Fitting a nanobody to a Vibrio MarR family regulator

A phenylalanine on a loop of the target, a MarR family transcriptional regulator from Vibrio, is the landmark of this site: the starting nanobody gathers its CDR3 side chains around the ring.

The target sequence: MFESDKTKVRNLLVATRFGISASEMPTIIGVKQDKALKLINELKQEGEDIHSLGEGNNPEELVLYSIGEIEP

The starting nanobody: EVQLVESGGGLVQAGGSLRLSCAASGFTFDIYTEGWYRQAPGKQRVVVASIQSDGTIEYSNSVKGRFTISRDNAKNTVYLQMNSLKPEDTAVYYCAKTTFWFDGGILQSAAYWGQGTQVTVSS

This is the structural model for those sequences.
């Protein structure tokens, strides 16, 4: 069964506890980085519990994302 | 058994340089990301540089232009060249390898960490 790119991104963010960057998504689930960033923002606007980790709050920086709290 | 061994930390004057190394053994995954993280006193551990199995490299804005991540696949070693060091770069630096795979269609993940190496930048 084919999944939408949004579903692939959501499932990946649910599966990781250490966080994942948007740049990792092409290799893991076949979703390009720019689209992954757009989809992460859409999931956040739709009420998903998006957590992020990085030295800044800017989504253009190297930032790790998850759905749920990121473990240390 | 997967093992990561960091080296190259130490005390350096502001403006100086250090080169960190992360030698890995037992790691045989096709899809992975290698990263350098740092944890300053009283702060959360954060990622500062990453290099993916396909060669994709990213940096945090705080280190961009000063730090360079690289990989020597023959030695199974990842490096972090740190130039123009500042006191705010003072932290314990960790290397990590993260991987993903599918098992029966179900996405799996794992992370492996080094022990950390102290970098201290004096003014």
């Amino acid at each position: 069964m084919f999944e939408s790119d949004k579903t692939k991104v959501r499932n990946l963010l649910v599966a990781t506890r250490f966080g994942i960057s948007a740049s990792e998504m092409p290799t893991i689930i076949g979703v390009k980085q720019d689209k992954a960033l757009k989809l992460i923002n859409e999931l956040k606007q739709e009420g998903e519990d998006i957590h992020s980790l990085g030295e800044g709050n800017n989504p253009e920086e190297l930032v790790l994302y998850s759905i749920g709290e990121i473990e240390p | 058994e997967v093992q990561l061994v960091e080296s190259g930390g130490g005390l350096v004057q502001a403006g100086g340089s250090l080169r960190l190394s992360c030698a890995a053994s037992g790691f045989t995954f096709d899809i992975y990301t290698e990263g350098w993280y740092r944890q300053a006193p009283g702060k959360q551990r954060v990622v500062v540089a990453s290099i993916q199995s396909d060669g994709t490299i990213e940096y945090s804005n705080s280190v961009k232009g000063r730090f360079t991540i690289s990989r020597d696949n023959a030695k199974n070693t990842v490096y972090l060249q740190m130039n123009s060091l500042k006191p705010e770069d003072t932290a314990v630096y960790y290397c990590a390898k993260t991987t993903f795979w599918f098992d029966g269609g179900i996405l799996q993940s794992a992370a492996y960490w080094g022990q950390g190496t102290q970098v201290t930048v004096s003014s």

That phenylalanine is F18. Nearby, CDR1 and CDR2 meet a target helix carrying S23, E24 and T27, while the framework rests on the target's L53, L62 and L64. Numbering runs sequentially along each chain, not by an antibody scheme.

Every structure and binding outcome here is computed, not measured. Each candidate is compared with the parent sequence, meaning the best design so far.

1. E58->A in CDR2 is predicted to bind more tightly. The glutamate hydrogen-bonds to target S23 and lies against L62, whereas alanine only grazes L62. Lost contacts don't explain a gain, but removing a negative charge near the target's E60 and E61 may help. The change is kept.

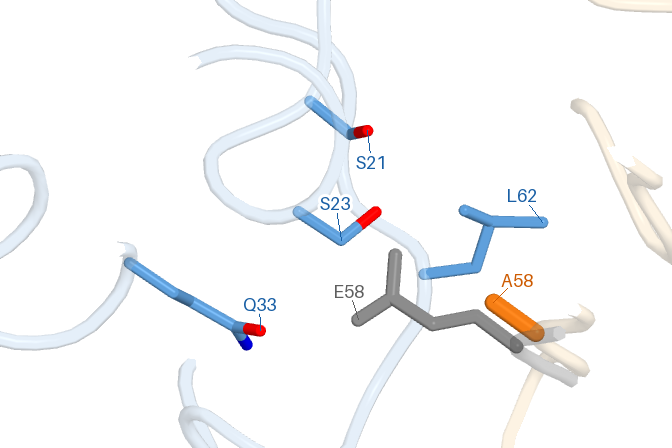
E58->A, with the old side chain gray, the new one orange, and target residues including S23 and L62 blue. Here and below, any dashes link polar atoms that lie close in one sampled model; the text goes by what most predictions agree on, which may be fewer bonds.

2. With A111->N in CDR3, the candidate is predicted to bind far more weakly. Alanine sits against target F18, and with asparagine no reliable complex emerges. A larger, polar group probably fits poorly against the ring.

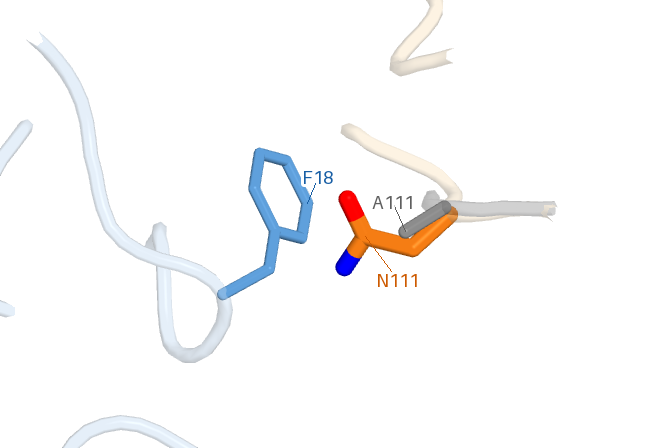
A111->N beside target F18, with the variant laid onto the earlier design's pose.

3. S109->W, also in CDR3, is predicted to bind much more weakly. Serine touches target F18 and hydrogen-bonds to the backbone of A15. The tryptophan version cannot be placed with confidence, which suggests too little room.

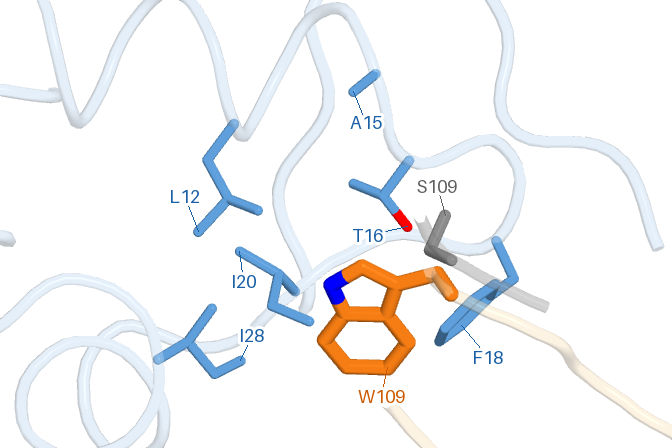
S109->W among target residues including A15, T16 and F18.

4. At the same position, S109->A is predicted to bind more tightly. Alanine gives up the bond to target A15 but stays against F18, so a small nonpolar group seems to suit this spot better than a hydroxyl. A109 joins A58 in the parent sequence.

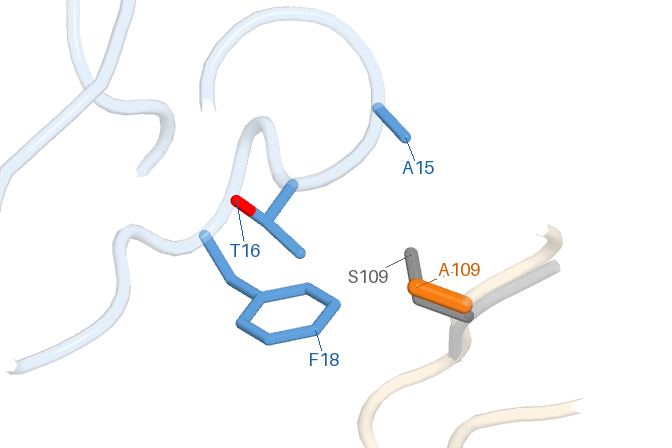
S109->A next to target A15, T16 and F18.

5. The A109->Y candidate is predicted to bind far more weakly. Alanine's contact with target F18 gives way to an uncertain binding arrangement. Aromatic rings can stack, but presumably there is no space for that here.

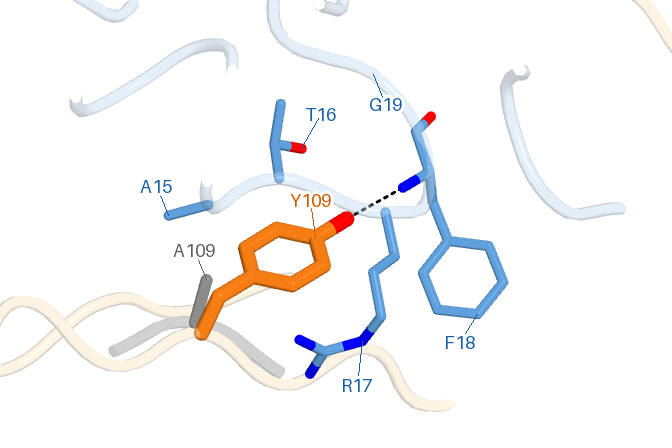
A109->Y alongside target residues A15 through G19.

6. A109->M is predicted to bind much more weakly too. Methionine is nonpolar and flexible, yet putting it in alanine's place beside target F18 leaves no dependable model of the complex. Size is the likely problem it shares with tryptophan and tyrosine.

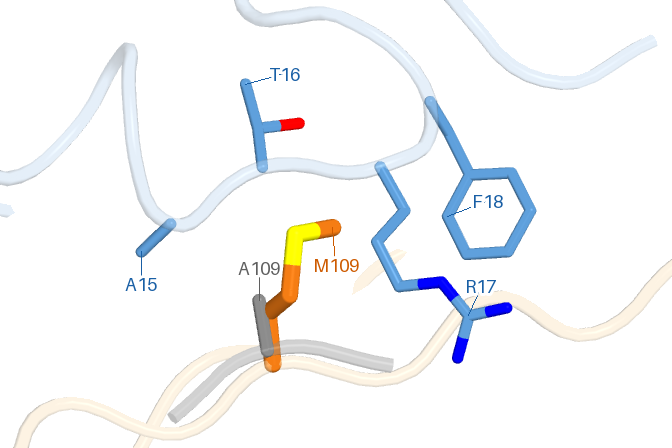
A109->M with target A15, T16, R17 and F18.

7. A58->E, restoring the starting glutamate, is predicted to bind far more weakly. Binder E58 and Q52 both regain hydrogen bonds to target S23, while Q52 loses the one it makes to T27 in the parent sequence. As in the first candidate, the charge may cost more than the bonding repays.

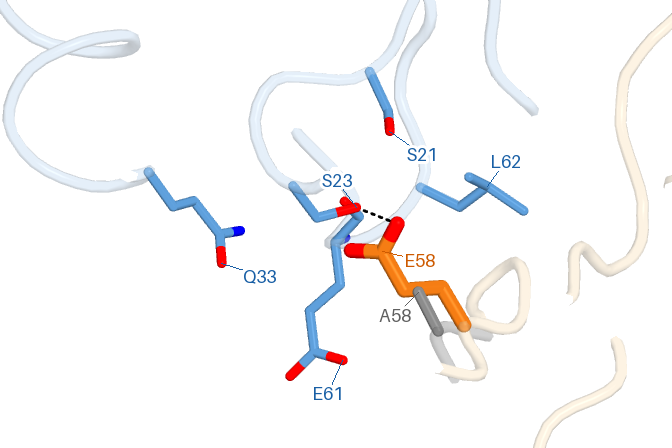
A58->E near target S23, E61 and L62.

8. With Q52->Y in CDR2, the nanobody is predicted to bind much more weakly. Glutamine hydrogen-bonds to target T27 and the backbone of S23. Tyrosine lies against S21, S23 and E24 without those bonds, and framework contacts shift, breaking a salt bridge from binder R38 to target E55. The ring may be nudging the whole nanobody aside.

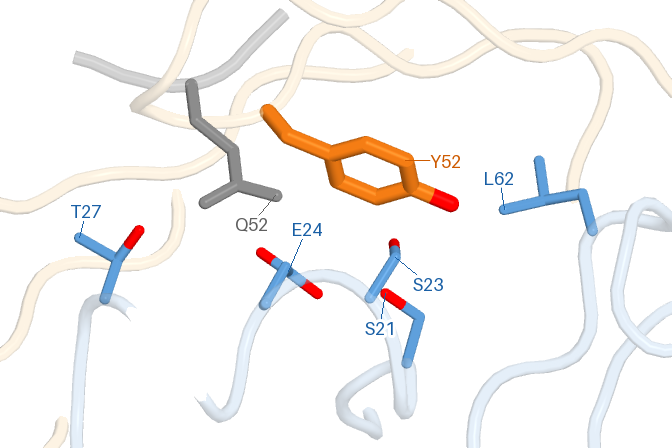
Q52->Y with target S21, S23, E24 and T27.

9. A110->D in CDR3 is predicted to bind more weakly. Either residue only brushes target F18, so the contacts offer no explanation. Aspartate might disturb the loop's shape or add unwelcome charge near an acidic site.

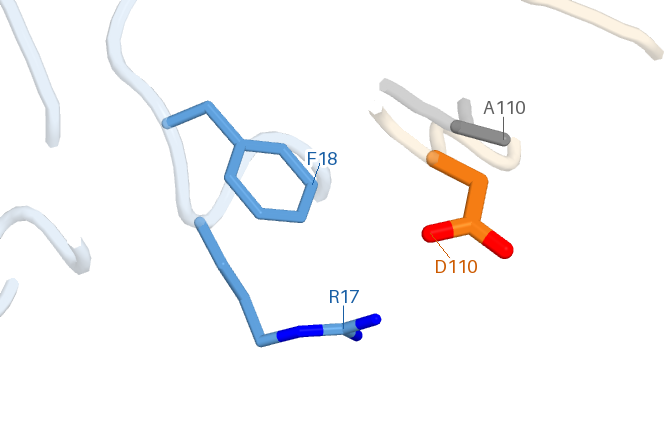
A110->D near target R17 and F18.

10. This candidate combines Q52->T and I57->T in CDR2 with T98->K and T99->I in CDR3, and is predicted to bind far more tightly. K98 keeps threonine's contact with target F18, adding a hydrogen bond to the G19 backbone and a salt bridge with E24. T52 retains the bond to target T27 and nestles against it, while positions 57 and 99 make no lasting target contact before or after. Lysine's chemistry looks well matched, but the gain belongs to the group, and all four changes enter the parent sequence.

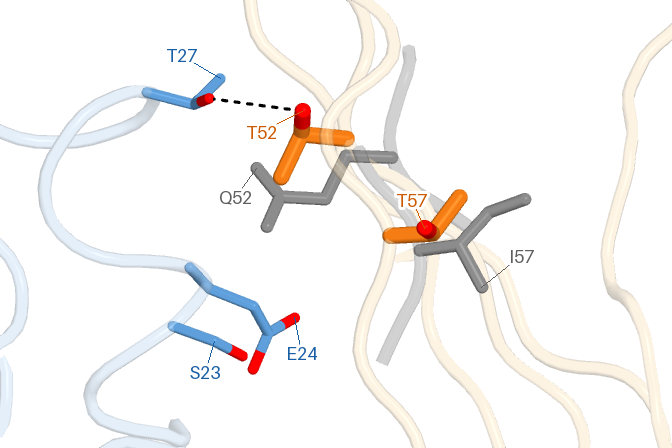
Q52->T and I57->T with target S23, E24 and T27.

11. D54->S in CDR2 is predicted to bind about as tightly as the parent sequence. Both side chains hydrogen-bond to target T27, so the charge appears dispensable. D54 stays.

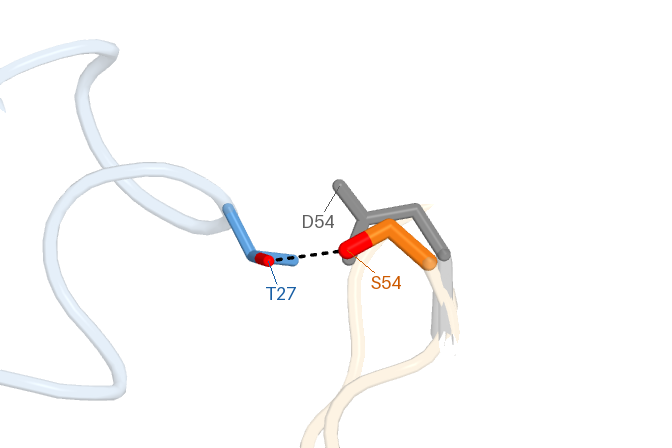
D54->S beside target T27.

12. The K98->H candidate is predicted to bind more weakly. Histidine still touches target F18 but loses the links to G19 and E24. Being shorter and mostly uncharged, it is probably a poor stand-in for lysine's positive tip.

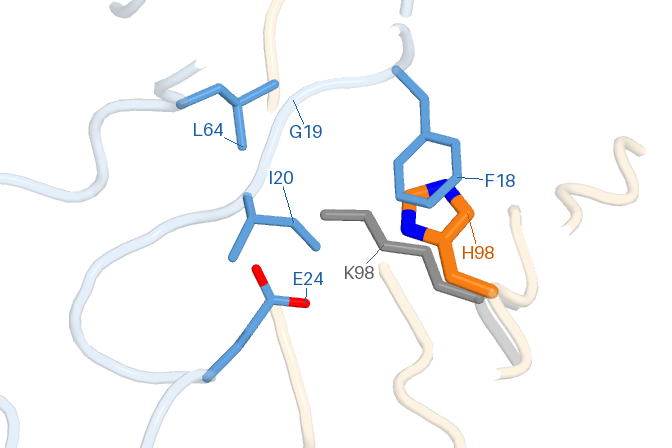
K98->H among target residues including F18, G19 and E24.

13. K98->L is likewise predicted to bind more weakly. Leucine preserves the contact with target F18 but cannot bond to G19 or E24, and binder F100 slips off target F18 and I20. Nonpolar contact alone seems to do only part of lysine's job.

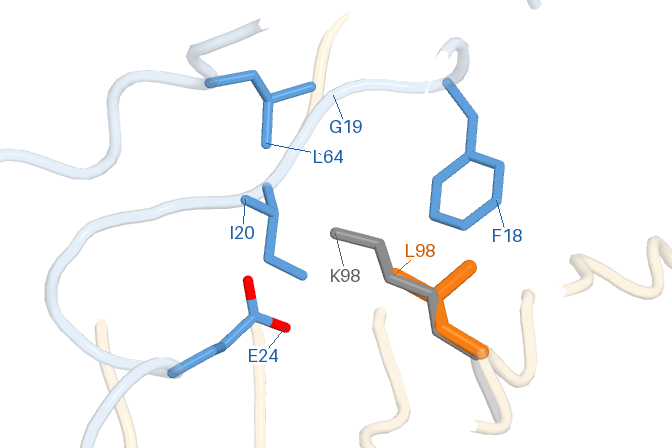
K98->L with target F18, G19, I20 and E24.

14. T33->V in CDR1 leaves predicted binding essentially unchanged. Valine drops threonine's hydrogen bond to target E24 but still fits against E24 and I28, while binder I31 and D54 gain packing with target T27. Shape may matter more here than the hydroxyl. The parent sequence keeps T33.

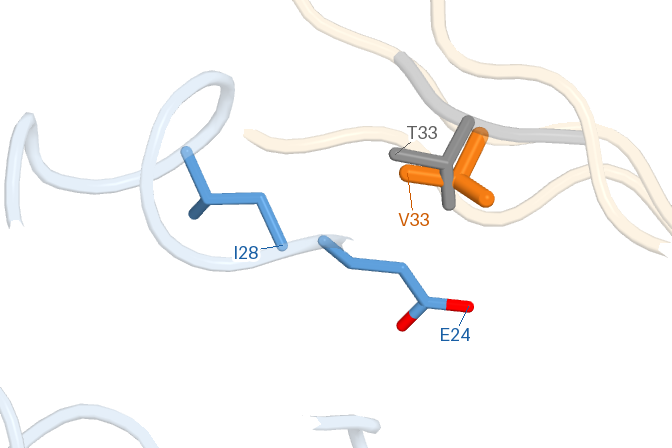
T33->V next to target E24 and I28.

15. With Y32->D in CDR1, the candidate is predicted to bind more weakly. Both residues only skim target T27, leaving the result unexplained by direct contacts. Tyrosine may support the binder's own loops, or the added negative charge may be unfavorable.

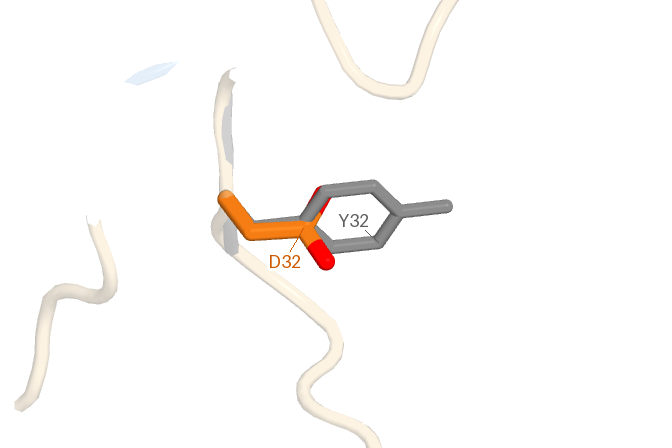
Y32->D, with no target residue close enough to be drawn.

16. Together, D54->T and A58->K in CDR2 and K98->R and F102->Y in CDR3 give a candidate predicted to bind more weakly. T54 keeps the bond to target T27, and R98 reproduces lysine's contacts with F18, G19 and E24. K58 trades alanine's contact with target L62 for one with S23 and a salt bridge to E60. Y102 grazes target I28, as phenylalanine does, and also I29. The new salt bridge brings no net benefit, and no single change can be blamed.

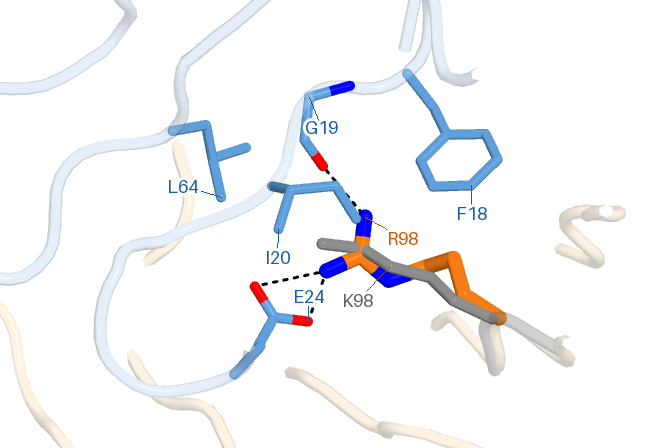
K98->R among target residues including F18, G19 and E24.

The best design overall is candidate 10, carrying Q52->T, I57->T, E58->A, T98->K, T99->I and S109->A. Its interface is modelled with confidence, and it is predicted to bind far more tightly than the starting nanobody.

Its sequence: EVQLVESGGGLVQAGGSLRLSCAASGFTFDIYTEGWYRQAPGKQRVVVASITSDGTTAYSNSVKGRFTISRDNAKNTVYLQMNSLKPEDTAVYYCAKKIFWFDGGILQAAAYWGQGTQVTVSS

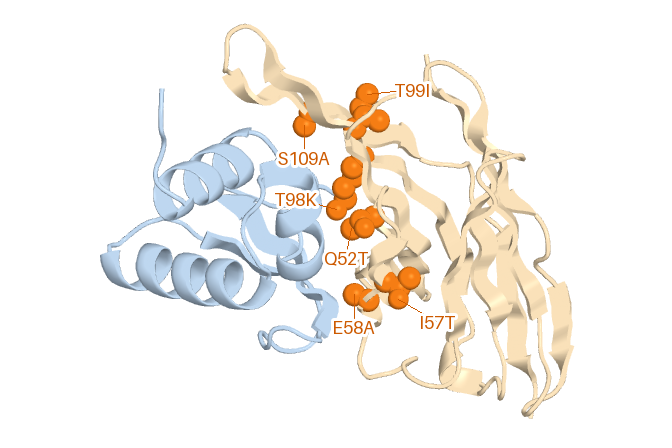
The whole final complex, with the target pale blue, the binder pale orange, and side chains that differ from the start as orange spheres.

Around the target's F18, the predictions favor small nonpolar side chains at binder positions 109 and 111, with alanine the best of those tried. At 98 they favor a long, positive side chain such as lysine, which lies against F18 while reaching the G19 backbone and E24. Binder F100 covers the hydrophobic patch of target L12, F18, I20 and I28, and framework residues Q44, V46 and V47 meet the target's strand leucines, though no candidate tests these positions.

Along the target helix, the favored design uses compact hydrogen-bonding residues at binder positions 52 and 54 to engage T27, and position 33 accepts threonine or valine against E24 and I28. Binder position 58 does best as alanine, beside target L62. The predictions argue against bulk at 109, asparagine at 111, tyrosine at 52, and acidic residues at 32, 58 and 110, even when, as at 58, the acid brings an extra hydrogen bond.